Nanobody mutants against the ribonuclease P protein component

The target is the protein component of ribonuclease P from Eubacteriales: MIFSESLKKNQDFQSVYRAADSKANRYLVLYRLDNGLSKNRIGISVSKKVGNSVVRHHMCRLIRESYRLNEKSIKPGYDLVVVVRPLAKGRSYREIESALLHLMKLQDLYQELSSENQDEKDLNRND

The starting nanobody, numbered sequentially like the target, is: EVQLLESGGGEVQPGGSLRLSCAASGFTFSSAIMSWYRQAPGKQREWVSTIYSGGIKDYAESVKGRFTISRDNAKNTLYLQMSSLRAEDTAVYYCATPIFRGGFLDVEDDIYWGQGTLVTVKP

Computed backbone of the complex, before any changes:
Amino acid sequence: MIFSESLKKNQDFQSVYRAADSKANRYLVLYRLDNGLSKNRIGISVSKKVGNSVVRHHMCRLIRESYRLNEKSIKPGYDLVVVVRPLAKGRSYREIESALLHLMKLQDLYQELSSENQDEKDLNRND
Amino acid sequence: EVQLLESGGGEVQPGGSLRLSCAASGFTFSSAIMSWYRQAPGKQREWVSTIYSGGIKDYAESVKGRFTISRDNAKNTLYLQMSSLRAEDTAVYYCATPIFRGGFLDVEDDIYWGQGTLVTVKP
């Protein structure tokens, strides 16, 4: 069950970068562009400063898996580019997942299901 | 074709300042991630700073607080403002940009380099 697809064309990456609507934390930069579709498209850019091909593919896998596992919580309608910063080298899956979700929240890309809904605990019998 | 032309290098006293420029052409500068690298004699080229298309900046620990990277998208020009210069900052400084081709995982993450500009900090 996948509600997103890969961003593959160079011109689509360039369009997202040109919009310059981004947020960053210690490990990642997340760019977004409203794409006018009912789905998301995601691209991942890993700099050679992060490491060799093996390291870069590993980082890409961590980000892809983080996105895939949280995809239902991400608002549709965006082209997204995740850029890996040099400090992310050697970080664990948990650290990378936390960094990605932090940026999704900063970019107002969350669909407020459970992680930000503290009023759900005040509902009647969820005991 | 990608072209990167550095300028602004020269000789300076310790504690001095210089501003490096890099004129860029052959690609969409405003959407590019731009970097500075340097290479001291007998040493490997090392990363100095990166500016992302949204204006976010990264610095090597050795230059934090002394160097400022910036860009002017209207002029297709990358800058490095260097202050509080030290003898260990003596190097050839290079402007650089990665090239993104094709799909996101199959893209060779190449780096295009400028010709370099020499900065010499005299004792």
């Amino acid at each position: 069950m996948i509600f997103s697809e890969s961003l593959k064309k160079n011109q689509d990456f360039q369009s997202v970068y040109r919009a310059a609507d981004s947020k960053a934390n210690r490990y990642l930069v997340l760019y977004r562009l409203d794409n006018g579709l009912s789905k998301n498209r995601i691209g991942i850019s890993v700099s050679k400063k992060v490491g060799n091909s093996v390291v870069r593919h590993h980082m890409c896998r961590l980000i892809r898996e983080s996105y895939r596992l949280n995809e239902k919580s991400i608002k549709p309608g965006y082209d997204l580019v995740v850029v890996v910063r040099p400090l992310a080298k050697g970080r664990s899956y948990r650290e990378i997942e936390s960094a990605l979700l932090h940026l999704m929240k900063l970019q107002d890309l969350y669909q407020e299901l459970s992680s930000e809904n503290q009023d759900e605990k005040d509902l009647n019998r969820n005991d | 074709e990608v072209q990167l032309l550095e300028s602004g290098g020269g000789e300076v006293q310790p504690g001095g300042s210089l501003r490096l420029s890099c004129a860029a052409s052959g690609f969409t500068f405003s959407s590019a991630i731009m970097s500075w690298y340097r290479q001291a004699p007998g040493k490997q080229r090392e990363w100095v700073s990166t500016i992302y298309s949204g204006g976010i900046k990264d610095y090597a620990e050795s230059v934090k607080g002394r160097f400022t990277i910036s860009r002017d998208n209207a002029k297709n020009t990358l800058y490095l403002q260097m202050s509080s210069l030290r003898a260990e900052d003596t190097a050839v400084y290079y402007c650089a940009t990665p090239i993104f081709r094709g799909g996101f995982l199959d893209v060779e993450d190449d780096i295009y380099w400028g010709q370099g500009t020499l900065v010499t900090v005299k004792p």

Every structure and binding effect described here is computed, not measured.

Is the binder's double edit Y52S/I111V predicted to reduce binding to the target? Yes, it is. The edits remove an aromatic ring from CDR2 and shorten a CDR3 side chain. Neither the start nor this mutant can be placed reliably on the target, so contacts offer no explanation. The start remains the baseline.

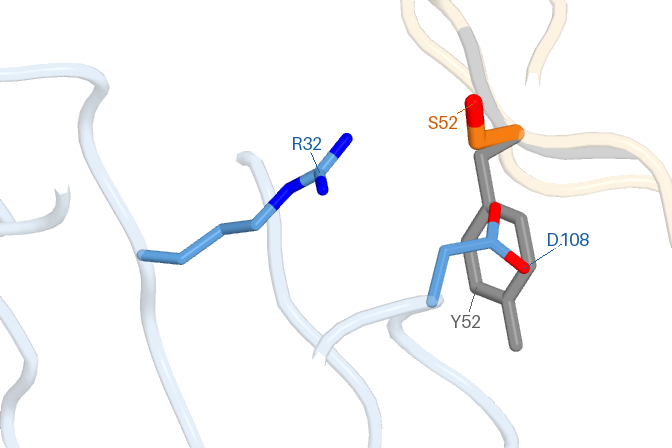
Y52S near target R32 and D108, with the old side chain overlaid in gray, the new one orange and target residues blue. These views use one predicted model apiece and draw its polar contacts as dashes; the text goes by what most predictions agree on, which may be fewer bonds.

True or false: Y52F/I56Y strengthens predicted binding. False; it gets weaker. The binder's CDR2 loses a hydroxyl at position 52 and gains an aromatic ring at 56. The docking is still too uncertain to show why this hurts, and both edits are dropped.

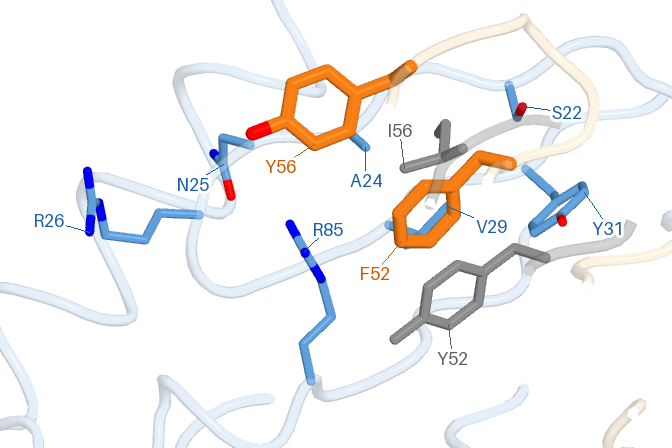
Y52F/I56Y with target S22, R26, V29, Y31 and R85.

Is the F104Y/D109Y mutant modelled to bind more tightly or more loosely than the baseline? More loosely. Two tyrosines enter CDR3, one adding a hydroxyl to an existing ring and the other replacing a negative charge. There are no dependable contacts to compare, and the baseline stands.

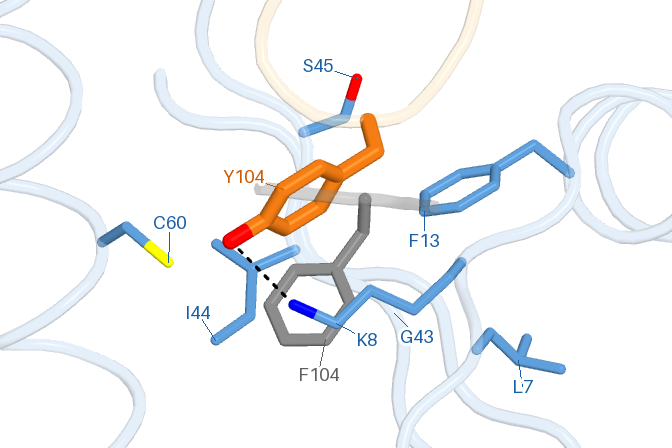
F104Y among target L7, K8, F13, I44 and C60.

What is the expected binding outcome of G103E/D109W? Probably diminished binding. CDR3 trades a flexible glycine for glutamate and a small acid for bulky tryptophan. Either could alter the loop's shape, but without a trustworthy pose the cause stays open. Neither is kept.

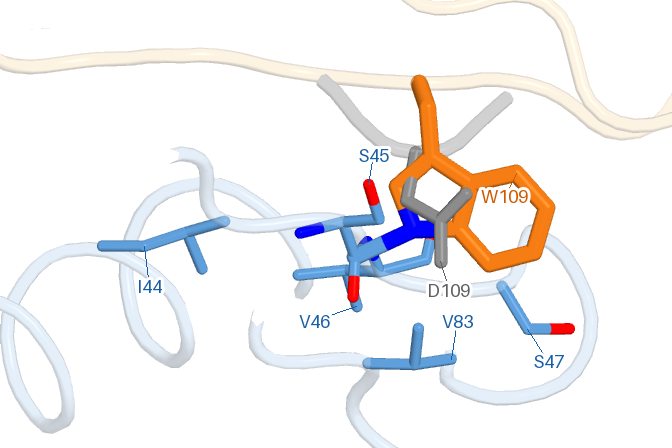
D109W beside target I44, S45, V46, S47 and V83.

Does V107L/I111D reduce predicted binding? No, it increases it, and this mutant becomes the baseline. The binder now has a credible pose, in which its L107 rests against target V46, R56, H57 and C60 and makes a backbone hydrogen bond to R56. Binder D111 has no lasting contact. Leucine's longer reach may help seat CDR3, or aspartate may suit position 111 better than a greasy side chain does; the two cannot be separated.

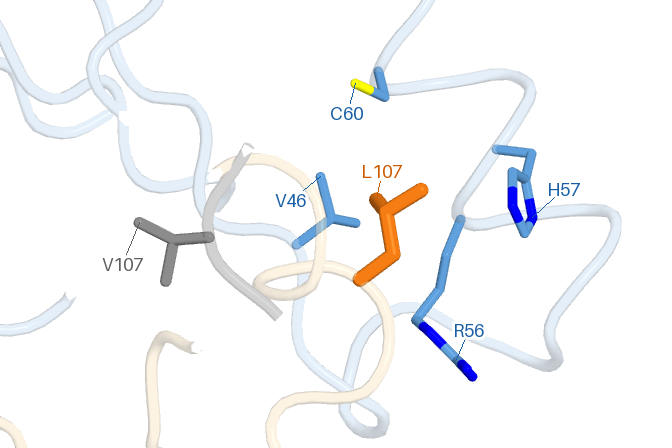
V107L with target V46, R56, H57 and C60.

True or false: T50E/D106V strengthens modelled binding. False; it weakens, and the edits are discarded. In the baseline, binder T50 lies against target K49, while binder D106 has no steady partner. A glutamate beside a lysine looks attractive, yet the mutant's pose becomes uncertain. The longer side chain may not fit, or valine may unsettle CDR3.

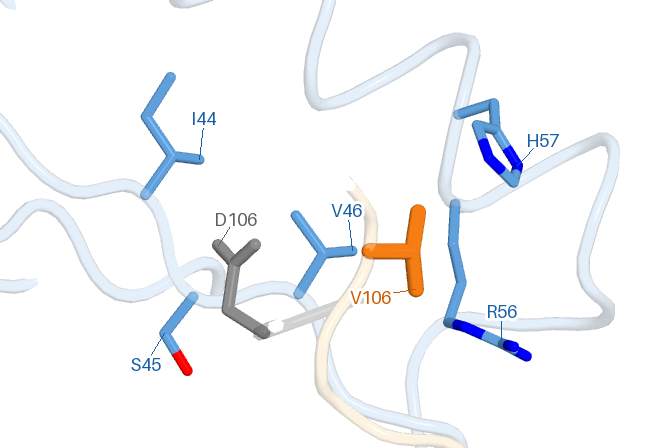
D106V overlaid on the baseline pose, near target I44, V46, R56 and H57.

Should G54N/L105G be expected to bind more tightly or more loosely than the baseline? More tightly, and both edits are carried forward. Neither old residue had a stable target contact. Now binder N54 hydrogen-bonds to target S22, and G105 grazes target C60 and R64. Elsewhere, binder Y52 gains packing on target K49 and binder G103 pairs backbones with target L7, although binder D109 stops packing on target S47. The added amide and a more pliable CDR3 may both contribute.

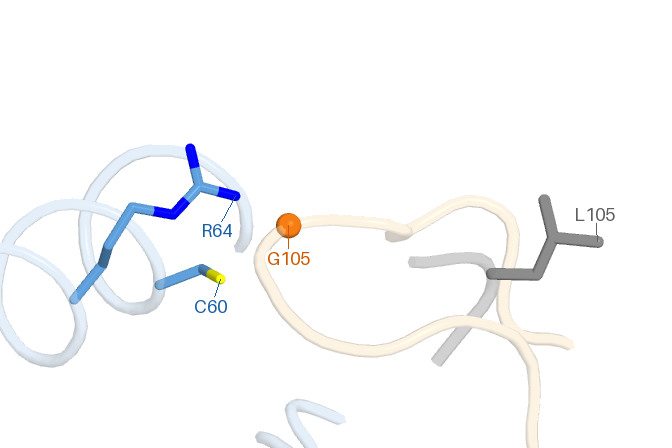
L105G beside target C60 and R64.

What is the expected outcome of S53A/D109V? Probably much weaker binding, so the baseline stays. Alanine lacks the hydroxyl with which binder S53 can hydrogen-bond to target Y31, and valine removes an acid that brushes target K48. The mutant has no reliable pose, and either loss could matter.

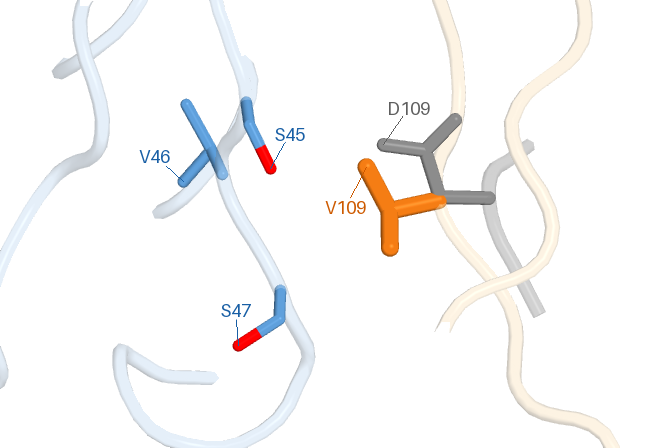
D109V overlaid on the baseline pose, near target S45, V46 and S47.

Does F100I/G102Y reduce computed binding? No, it holds about level, and the edits are not adopted. Binder F100 packs against target N10, F13, Y17 and S45; isoleucine keeps only F13 and S45. Binder G102's backbone hydrogen bond with target K8 gives way to a tyrosine that skims L7 and K8. Binder Y37 gains a hydrogen bond to the backbone of target K49, which may offset these losses.

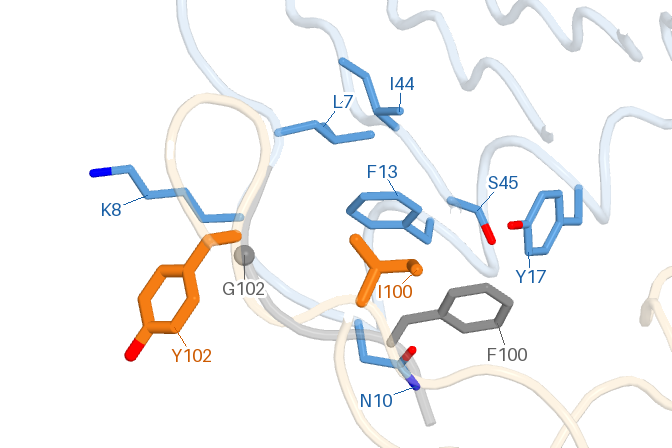
F100I/G102Y with target L7, K8, N10, F13, Y17 and S45.

True or false: S53K/F100L strengthens predicted binding. False; it falls sharply, and neither edit is kept. A long, charged lysine replaces the serine bonded to target Y31, leucine replaces the ring against target F13, and the pose becomes unreliable. Since isoleucine at binder position 100 is tolerated in the previous mutant, lysine is the likelier cause, though it is not tested alone.

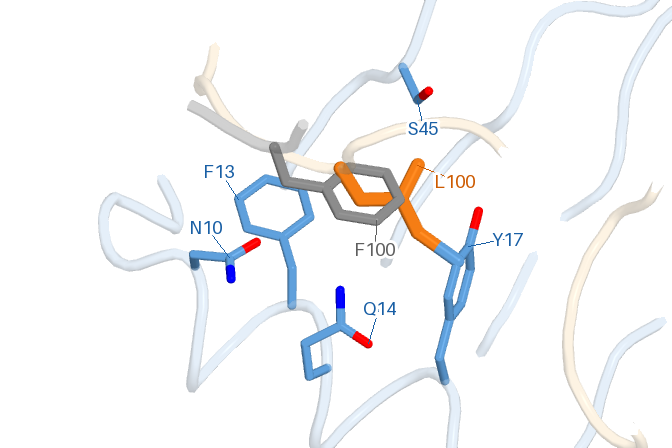
F100L among target N10, F13, Q14, Y17 and S45.

Is S53A/D111E predicted to bind more tightly or more loosely than the baseline? More loosely, so it is set aside. Binder A53 keeps only a faint contact with target Y31 in place of the hydrogen bond, and neighboring binder Y52 loses its packing on target K49 and V83. Binder E111 just reaches target K48. The serine may therefore help hold CDR2 in position.

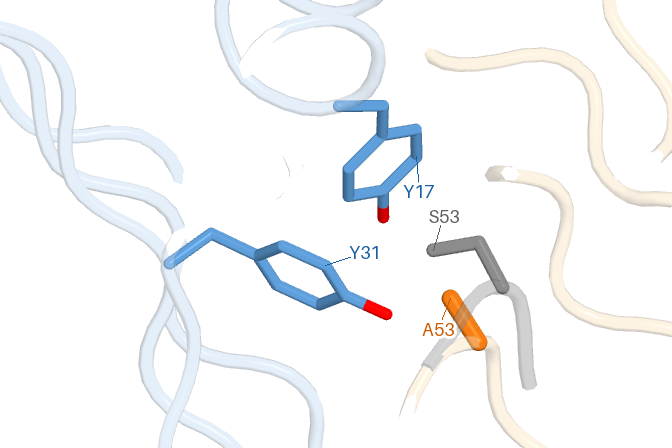
S53A beside target Y17 and Y31.

What binding outcome is expected for S31G/Y52F? Probably a large loss, leaving the baseline in place. Binder S31 sits against target Y17 and R18, and binder Y52 against target V29, K49 and V83. With the serine side chain and the tyrosine hydroxyl gone, no convincing pose remains. These small groups may matter, or glycine may loosen CDR1.

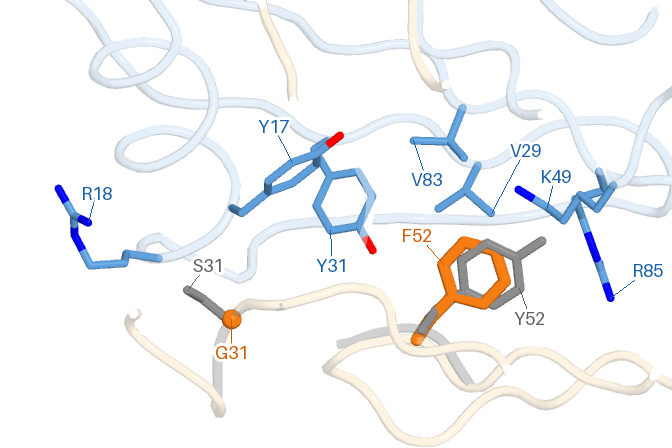
S31G/Y52F overlaid on the baseline pose, with target Y17, R18, V29, K49 and V83.

Does D58F/D109F reduce modelled binding? Yes, greatly, and both edits are dropped. Binder D58 forms a salt bridge with target R85 and leans on P86, while binder D109 lightly touches target K48. The mutant cannot be docked with confidence, plausibly because phenylalanines offer no negative charge to this basic surface.

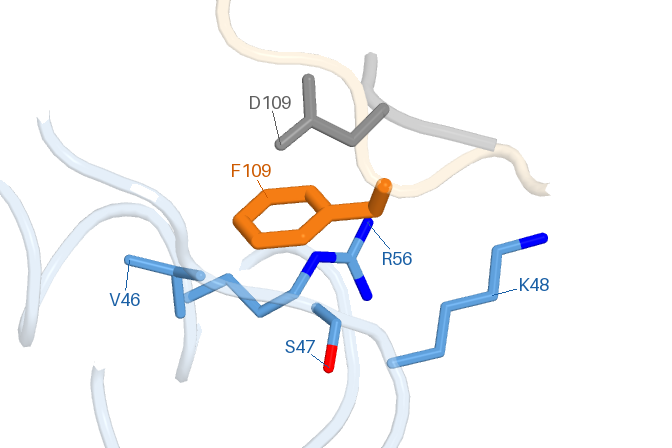
D109F overlaid on the baseline pose, near target V46, S47, K48 and R56.

True or false: P98E/L107R strengthens predicted binding. True, it improves greatly, making this the new baseline. Binder P98 had no steady contact, whereas E98 hydrogen-bonds to target S45 and S47, packs against S47 and forms a salt bridge with K49. Binder R107 gives up leucine's packing and backbone bond, merely grazing target I44 and H57, and binder Y52 no longer packs on target V83. The contacts point to glutamate, whose carboxylate suits both hydroxyls and lysine, but no mutant isolates it.

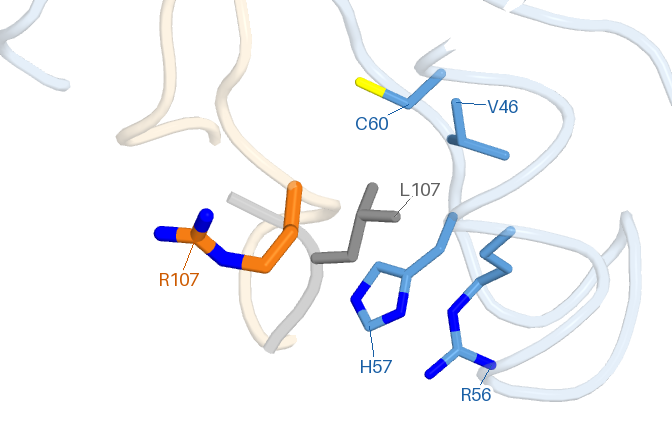
L107R with target V46, R56, H57 and C60.

Is T28F/K57W expected to bind more tightly or more loosely than the baseline? Neither; it fares about as well and is not adopted. Binder position 28 rests on target R18 with either side chain, and position 57 still only brushes target R85. Binder I56 gains packing on R85, but the larger rings seem to add little.

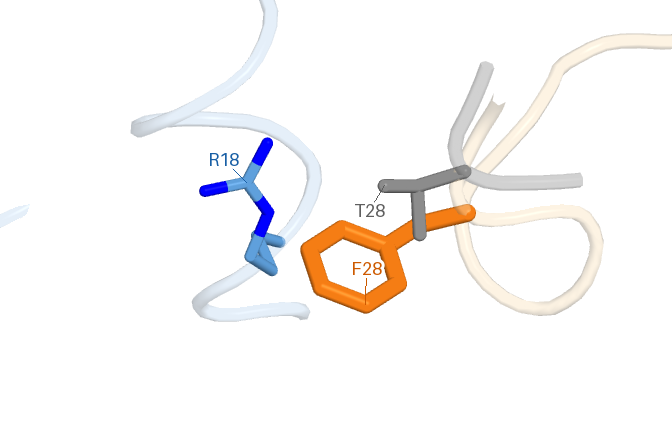
T28F beside target R18.

The best design overall is the P98E/L107R mutant, which carries G54N/P98E/L105G/V107R/I111D relative to the start. It is predicted to bind far better than the start, with moderate confidence in its interface. Its sequence is: EVQLLESGGGEVQPGGSLRLSCAASGFTFSSAIMSWYRQAPGKQREWVSTIYSNGIKDYAESVKGRFTISRDNAKNTLYLQMSSLRAEDTAVYYCATEIFRGGFGDREDDDYWGQGTLVTVKP

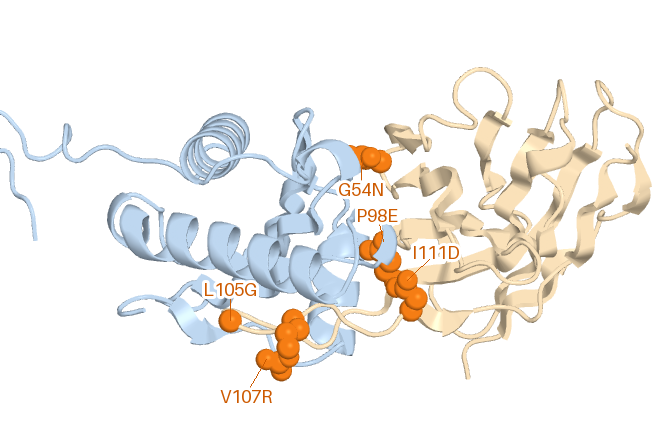
The final complex, with the target pale blue, the binder pale orange and side chains that differ from the start as orange spheres.

The predictions favor a binder that meets this target's basic residues with well-placed acids: E98 for target K49 and nearby S45 and S47, D58 for target R85, and E108 for target R56. Charge alone seems insufficient, since the mutants containing T50E or G103E lose ground.

They also favor aromatic and hydrophobic packing. In CDR3, F100 lies on target F13 and S45, though isoleucine appears tolerable, and F104 lies on target M1, S6, I42, I44 and R64. Binder I33 meets target Y17 and V83, Y52 meets target V29, K49 and R85, and framework Y37 and W47 cover target K48, K49 and P86. Small residues complete the fit, with binder S31 against target Y17 and R18, S53 hydrogen-bonded to target Y31, and G103 paired with the backbone of target L7.

Because every edit comes paired, the cautions are inferences. The predictions argue against replacing binder S53 or Y52, trimming S31, or exchanging D58 and D109 for hydrophobic or aromatic side chains, and they show no clear reward for extra bulk at positions 28 and 57.